Reshaping a minibinder for dihydrofolate reductase

The starting design is a 72-residue helical minibinder that lays its third helix against a bacterial dihydrofolate reductase.

Target sequence: MLISLIAAMDKNRLIGKDNGLPWRLPADLRHFKTITMGKPVIMGRKTHESIGFVLPGRHNIVVTHNQSYSADGCSVVHSFEQALQAAANVDEVVVIGGATLYKSALAKADRLYLTFIEGEFNGDAYFPEFDISMWLEAERQDFQPDEKNLHAYSFVTYERKPS

Starting binder: MEKSKFEKVIELIDEMAKEGRLDEEAAKKLKKLIEISKEKGIPEREAFSSFQLASTELGQEEIIEEREKLLQ

A model of the two together, with the target as the first chain:
Amino acid sequence: MLISLIAAMDKNRLIGKDNGLPWRLPADLRHFKTITMGKPVIMGRKTHESIGFVLPGRHNIVVTHNQSYSADGCSVVHSFEQALQAAANVDEVVVIGGATLYKSALAKADRLYLTFIEGEFNGDAYFPEFDISMWLEAERQDFQPDEKNLHAYSFVTYERKPS
Amino acid sequence: MEKSKFEKVIELIDEMAKEGRLDEEAAKKLKKLIEISKEKGIPEREAFSSFQLASTELGQEEIIEEREKLLQ
């Protein structure tokens, strides 16, 4: 089972501000849907609440230390290991955030789907530091701004190098 | 008195659903997201981020474009 992370960030690894995204990039929302559709998605409580609904066509797994937490239409678990068990026998699971869960999952991740966004942004949540030399760039697509996407962006897939 | 941006978007959702341009179940979900954002006092930028994600996930991207035209 492959463990993947998906995140969009600026060059300082900023991923969020006040339970939302600091940018408007419709192309990244379509990319997110395309990459994650049909796969279990693992998220923290704040990320689930920030999204505000159950992502269709995907097994939504919410990780929280709150033993009393419930989320209709989701599996609620209390550790990253429990989330992997709840995903059952699948080819790939995707961690979709937030910052704390990315940090917990990164050491075990096989694949990163990263969107890099050009621009200056302010926020309060960051993707964990990672050693890029341990990762092979398997795919990259670069885009210029357009009428609906006001920032340049790149979709990059990294795969962990063999130890 | 000018209608709030949230109220304008709720009316747009209703209009598009009546015209068959927005799926009826999607319209209910999108209105609920807007209503919750309004009740919680969520800043427009954050509420719009959730709305865009929900619209994309529900396959209802036309509403995103119409909302942007409406609020220009």

At the center, the binder's Leu53 rests on the target's Ile51 and Phe53. Around it, the binder's Glu57, Glu61 and Glu65 form salt bridges with the target's Arg58, Arg30 and Lys148. All structures here are computer models, and the binding outcomes are predicted from them, not measured. In the rounds, substitutions refer to the binder, and three-letter residue names to the target unless marked otherwise.

Q: Round 1 tries L33T/S50I/T56L. The original leucine touches Gly52, the serine hydrogen-bonds to the target's Ser50 backbone, and the threonine rests on Leu29 and Arg30. What happens?

A: The variant is predicted to bind far more weakly than the start. It cannot be placed reliably on the target, so no contacts explain why.

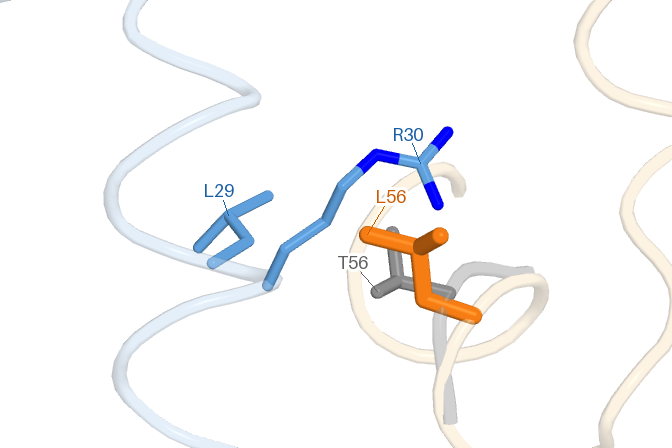
T56L beside target Leu29 and Arg30, with the old side chain gray, the new one orange and target residues blue. Throughout, dashed lines are the polar contacts of just the one model drawn; the discussion ignores those that don't recur across predictions.

Q: Round 2 changes the same leucine by Gly52 and threonine by Leu29 and Arg30. How does L33Y/T56D fare?

A: Predicted binding is much weaker, again without a dependable pose. Aspartate may sit poorly against nonpolar Leu29, but the tyrosine could equally be responsible.

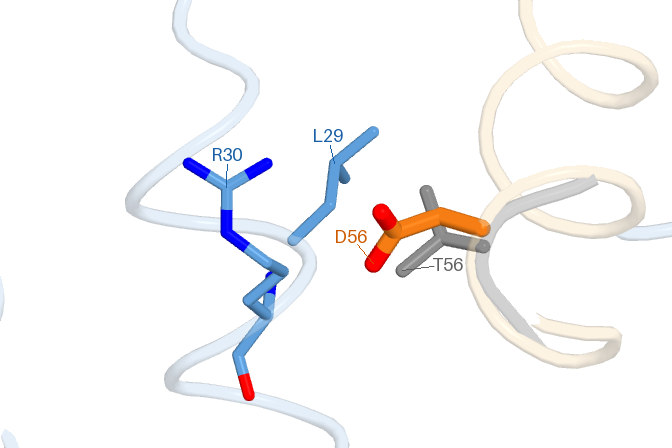
T56D beside target Leu29 and Arg30.

Q: In round 3, P43N/G59D/E68R replaces a glycine that grazes Lys33 and two residues with no lasting target contact. Does it matter?

A: This design is predicted to bind far more tightly and becomes the running best. The asparagine hydrogen-bonds to the Asp18 backbone, the aspartate forms salt bridges with Arg30 and Lys33, and the arginine lies against Arg24 despite their like charges. The new polar pairings plausibly outweigh that repulsion, though no substitution is tested alone.

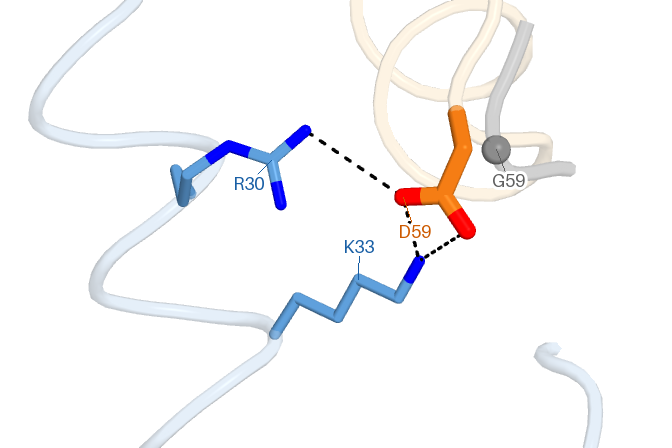
G59D with target Arg30 and Lys33.

Q: Round 4 alters the threonine on Leu29 and Arg30 and the new arginine beside Arg24. What does T56F/R68E do?

A: It is predicted to bind much more weakly than the running best. The phenylalanine additionally reaches Pro26, while the glutamate makes no stable contact. The ring may be too bulky, or the lost packing against Arg24 may matter.

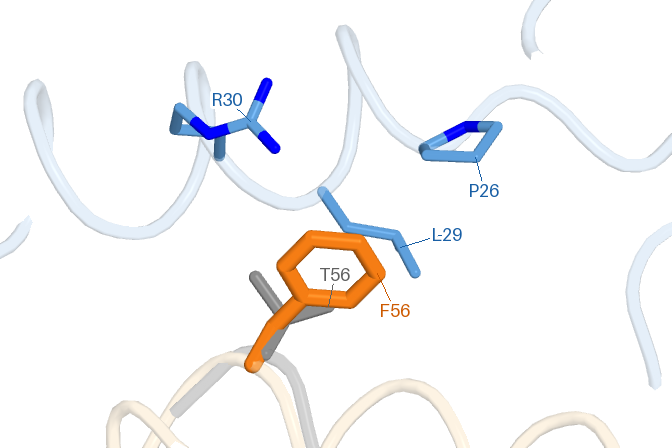
T56F among target Pro26, Leu29 and Arg30.

Q: What about round 5, where E46Q/T56V changes that threonine and a glutamate lying against the target's Asn19 and Ser50?

A: The pair is predicted to bind more tightly and is carried forward. Both residues keep their neighbors, and the valine's backbone gains a hydrogen bond to Lys33. Shedding a negative charge near Asp18 may help, as may offering Leu29 a nonpolar side chain of threonine's size.

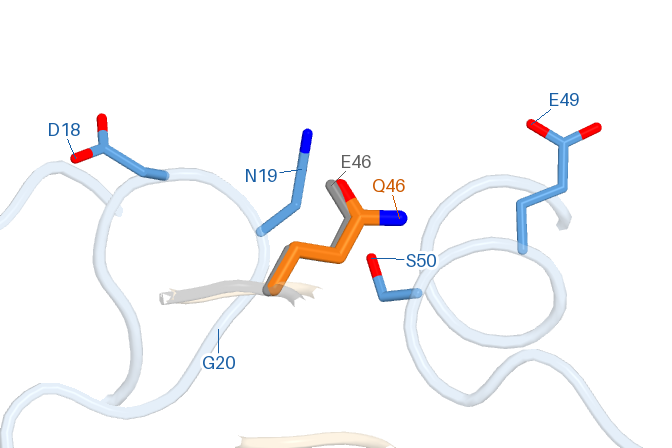
E46Q near target Asp18, Asn19 and Ser50.

Q: Round 6 brings Q46N/Q52H/L53E. The first glutamine touches the target's Asn19 and Ser50, the second Leu29, and the leucine Leu29, Ile51 and Phe53. What follows?

A: Much weaker binding is predicted. The shorter asparagine only skims Asp18 and Gly20, the histidine meets Pro26 and Leu29, and the glutamate loses Ile51. Placing a charge in this hydrophobic patch is a likely cost.

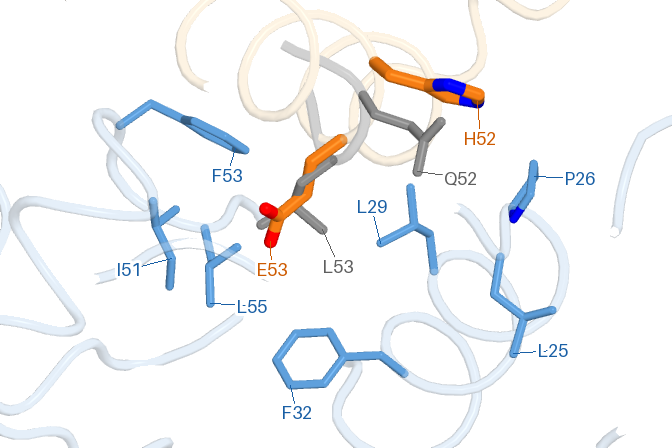
L53E and Q52H with target Pro26, Leu29, Ile51 and Phe53.

Q: How does N43H/A54F do in round 7, replacing the asparagine bonded to the Asp18 backbone and an alanine against Phe53?

A: It is predicted to bind more weakly. The phenylalanine still meets Phe53, but the histidine holds no contact, so the missing hydrogen bond may be to blame.

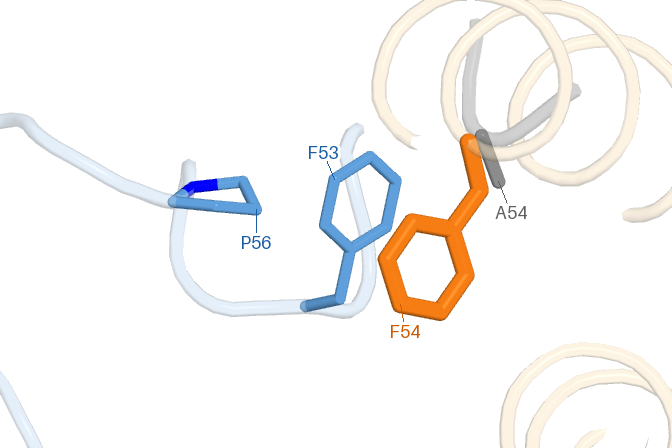
A54F beside target Phe53 and Pro56.

Q: Round 8 tries R45K/D59E. The arginine lies along Lys17 and Gly20 and hydrogen-bonds to the Leu21 backbone, while the aspartate pairs with Lys33. What changes?

A: Binding is predicted to weaken. The glutamate keeps the salt bridge, but the lysine lies on the loop without bonding to Leu21, suggesting that geometry matters beyond charge.

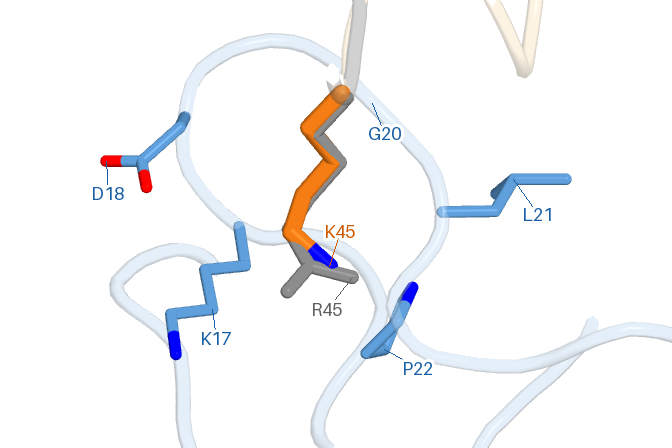
R45K along target Lys17, Asp18, Gly20 and Leu21.

Q: In round 9, N43R/Q46S/R67D replaces the asparagine bonded to Asp18, the glutamine on the target's Asn19 and Ser50, and an arginine near Arg24. What is the effect?

A: The design is predicted to bind far more weakly. The new arginine and serine only brush the target, and the aspartate finds no partner. A looser hold around Asp18 probably outweighs any relief from charge repulsion.

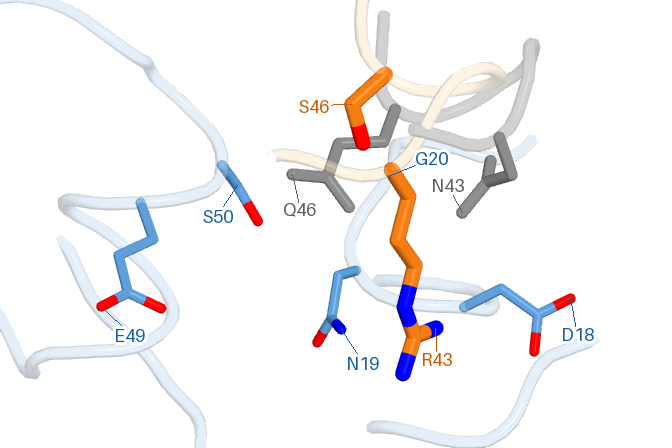
Q46S and N43R near target Asp18, Asn19 and Ser50.

Q: Round 10 makes R45N/S49H/S50V. The arginine and first serine hydrogen-bond to the Leu21 backbone, and the second serine to that of Ile51. How does it go?

A: Predicted binding is far weaker. The asparagine bonds to Asp18, the histidine leans on Gly20 and Leu21, and the valine meets Phe53. These contacts apparently cannot replace the backbone hydrogen bonds.

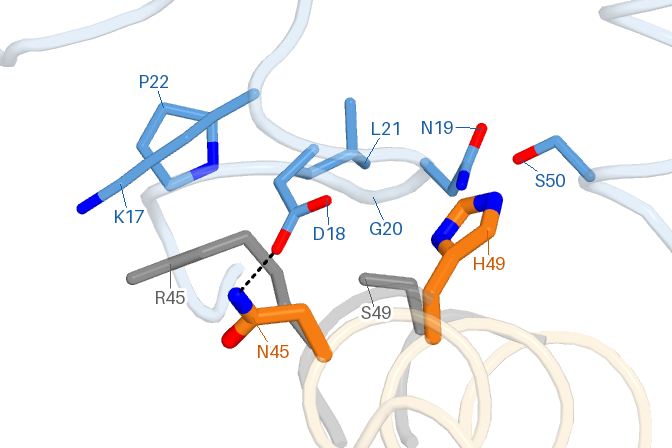
R45N and S49H with target Asp18, Gly20 and Leu21.

Q: What of S49L/E57Y/E61Y in round 11, which replaces the serine bonded to Leu21 and the glutamates paired with Arg58 and Arg30?

A: It is predicted to bind much more weakly, and its placement is uncertain. Losing acidic partners for the target's arginines is a plausible cause.

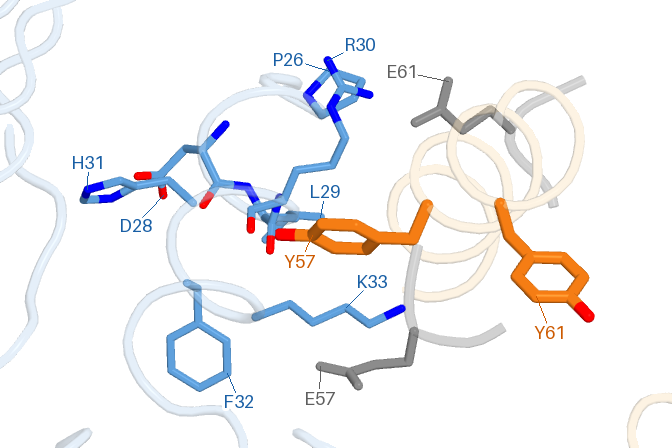
E57Y and E61Y laid onto the running best's pose, near target Leu29, Arg30 and Lys33.

Q: Round 12 changes the leucine on Leu29, Ile51 and Phe53 and the glutamate paired with Arg30. Where does L53I/E61Y land?

A: The prediction is weaker binding. The isoleucine misses Ile51, and the tyrosine turns to Arg24 and Pro26. The binder's Glu62 takes over the Arg30 salt bridge, so altered packing may be part of the loss.

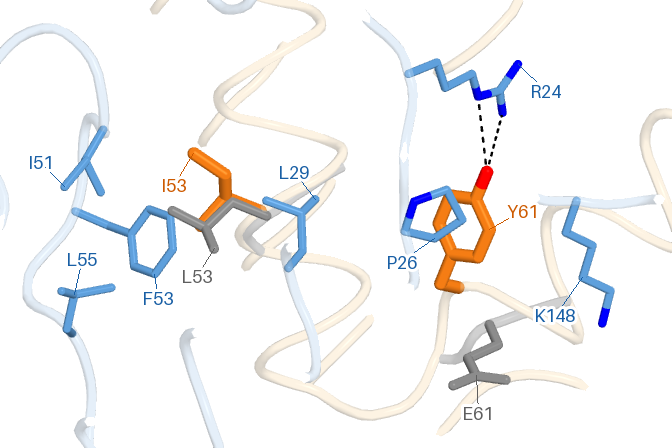
L53I and E61Y with target Arg24, Pro26, Ile51 and Phe53.

Q: Round 13 tries R45L/L53I, changing that leucine and the arginine bonded to Leu21. What results?

A: This variant is also predicted to bind more weakly. The isoleucine keeps its predecessor's neighbors, but the new leucine only touches Lys17, and the binder's Asn43 releases Asp18. Lost hydrogen bonds to the loop seem the likelier cause.

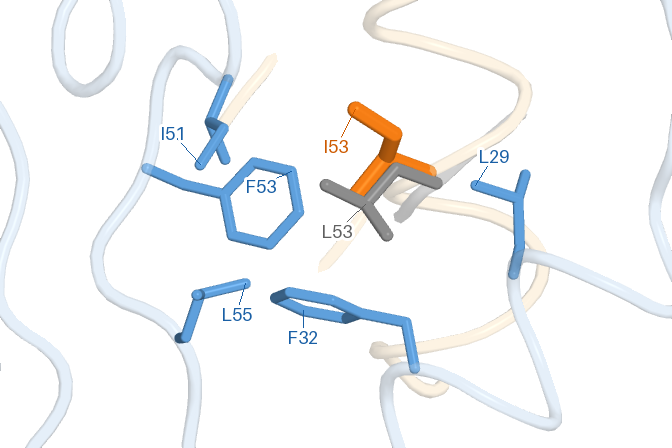
L53I among target Leu29, Ile51 and Phe53.

Q: In round 14, R45N/Q52D replaces the same arginine, which sits near positively charged Lys17, and the glutamine on Leu29. How does it compare?

A: It is predicted to bind more tightly and becomes the running best. The asparagine hydrogen-bonds to the backbones of Lys17 and Leu21, and the aspartate forms a salt bridge with Arg24. Better charge matching probably helps. R45N also appears in round 10, so its value may depend on the accompanying substitutions.

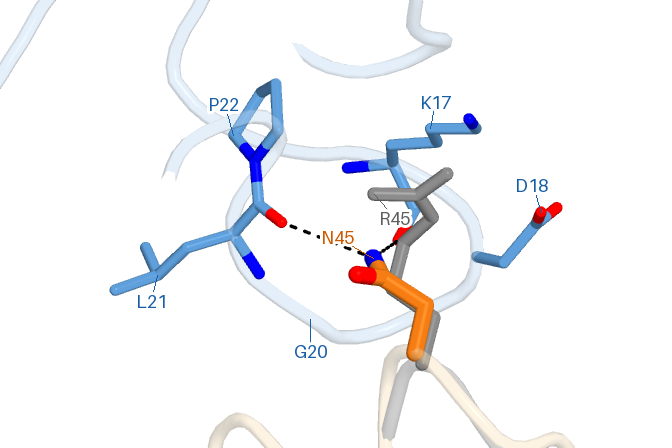
R45N beside target Lys17, Gly20 and Leu21.

Q: Round 15 alters the serine bonded to the Ile51 backbone and the aspartate paired with Arg24. What does S50D/D52E bring?

A: Far weaker binding is predicted. The glutamate retains the salt bridge, but the new aspartate hardly reaches the target, suggesting that the serine's hydrogen bond is missed.

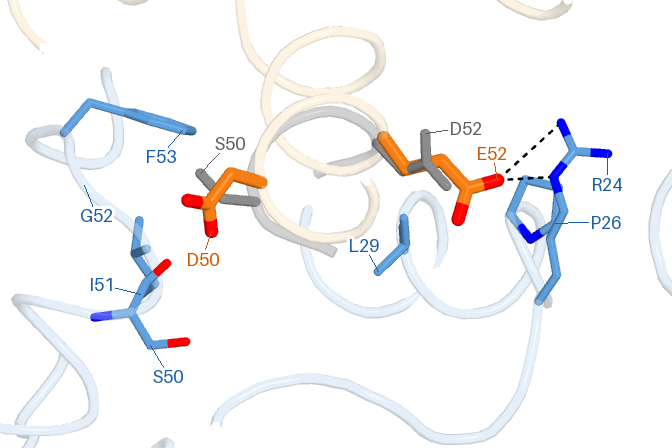
S50D and D52E near target Arg24, Ser50, Ile51 and Phe53.

Q: Round 16 tries N45S/Q46L, replacing the asparagine bonded to Lys17 and Leu21 and the glutamine on the target's Asn19 and Ser50. What is the result?

A: The variant is predicted to bind more weakly. The serine merely grazes Arg24, the leucine loses Asn19, and the binder's Asn43 and Ser49 lose their bonds to the target backbone. These polar contacts appear to support one another.

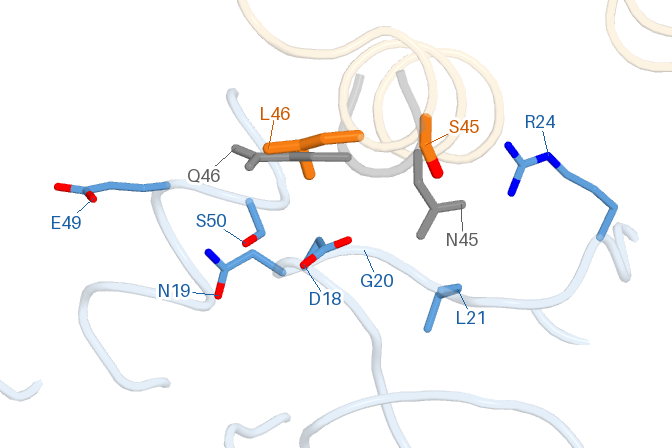
Q46L and N45S with target Asn19, Leu21, Arg24 and Ser50.

The overall best comes from round 14. It carries P43N/R45N/E46Q/Q52D/T56V/G59D/E68R and is predicted to bind far more tightly than the start.

Final binder: MEKSKFEKVIELIDEMAKEGRLDEEAAKKLKKLIEISKEKGINENQAFSSFDLASVELDQEEIIEERRKLLQ

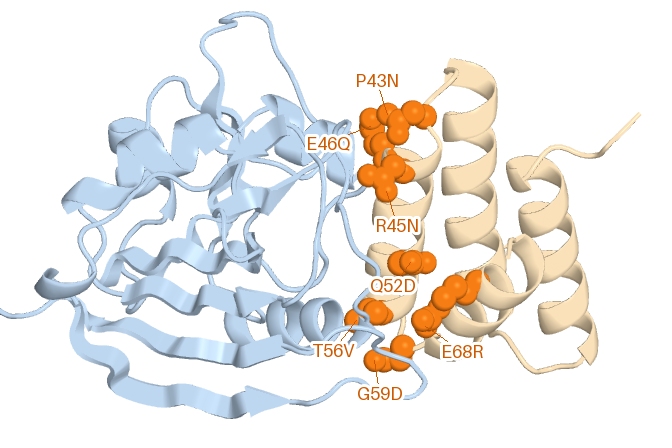
The final complex, with the target pale blue, the binder pale orange and side chains that differ from the start as orange spheres.

The predictions favor neutral polar side chains facing the target's loop from Lys17 to Leu21 and its Ser50 and Ile51. The binder's Asn43, Asn45, Ser49 and Ser50 hydrogen-bond to the backbone there, with its Gln46 packed alongside. In the middle, they favor modest nonpolar residues: the binder's Leu53, Ala54 and Val56 cover the target's Leu29, Phe32, Ile51 and Phe53. At the rim, they favor acids, with the binder's Asp52, Glu57, Asp59 and Glu61 meeting the target's Arg24, Arg58, Lys33 and Arg30, respectively.

They disfavor acids at binder positions 50, 53 and 56, large rings at 54 and 56, tyrosines in place of the rim glutamates, and substitutions that give up hydrogen bonds to the target's loop backbone. Because every round combines substitutions, these preferences for individual positions remain inferences.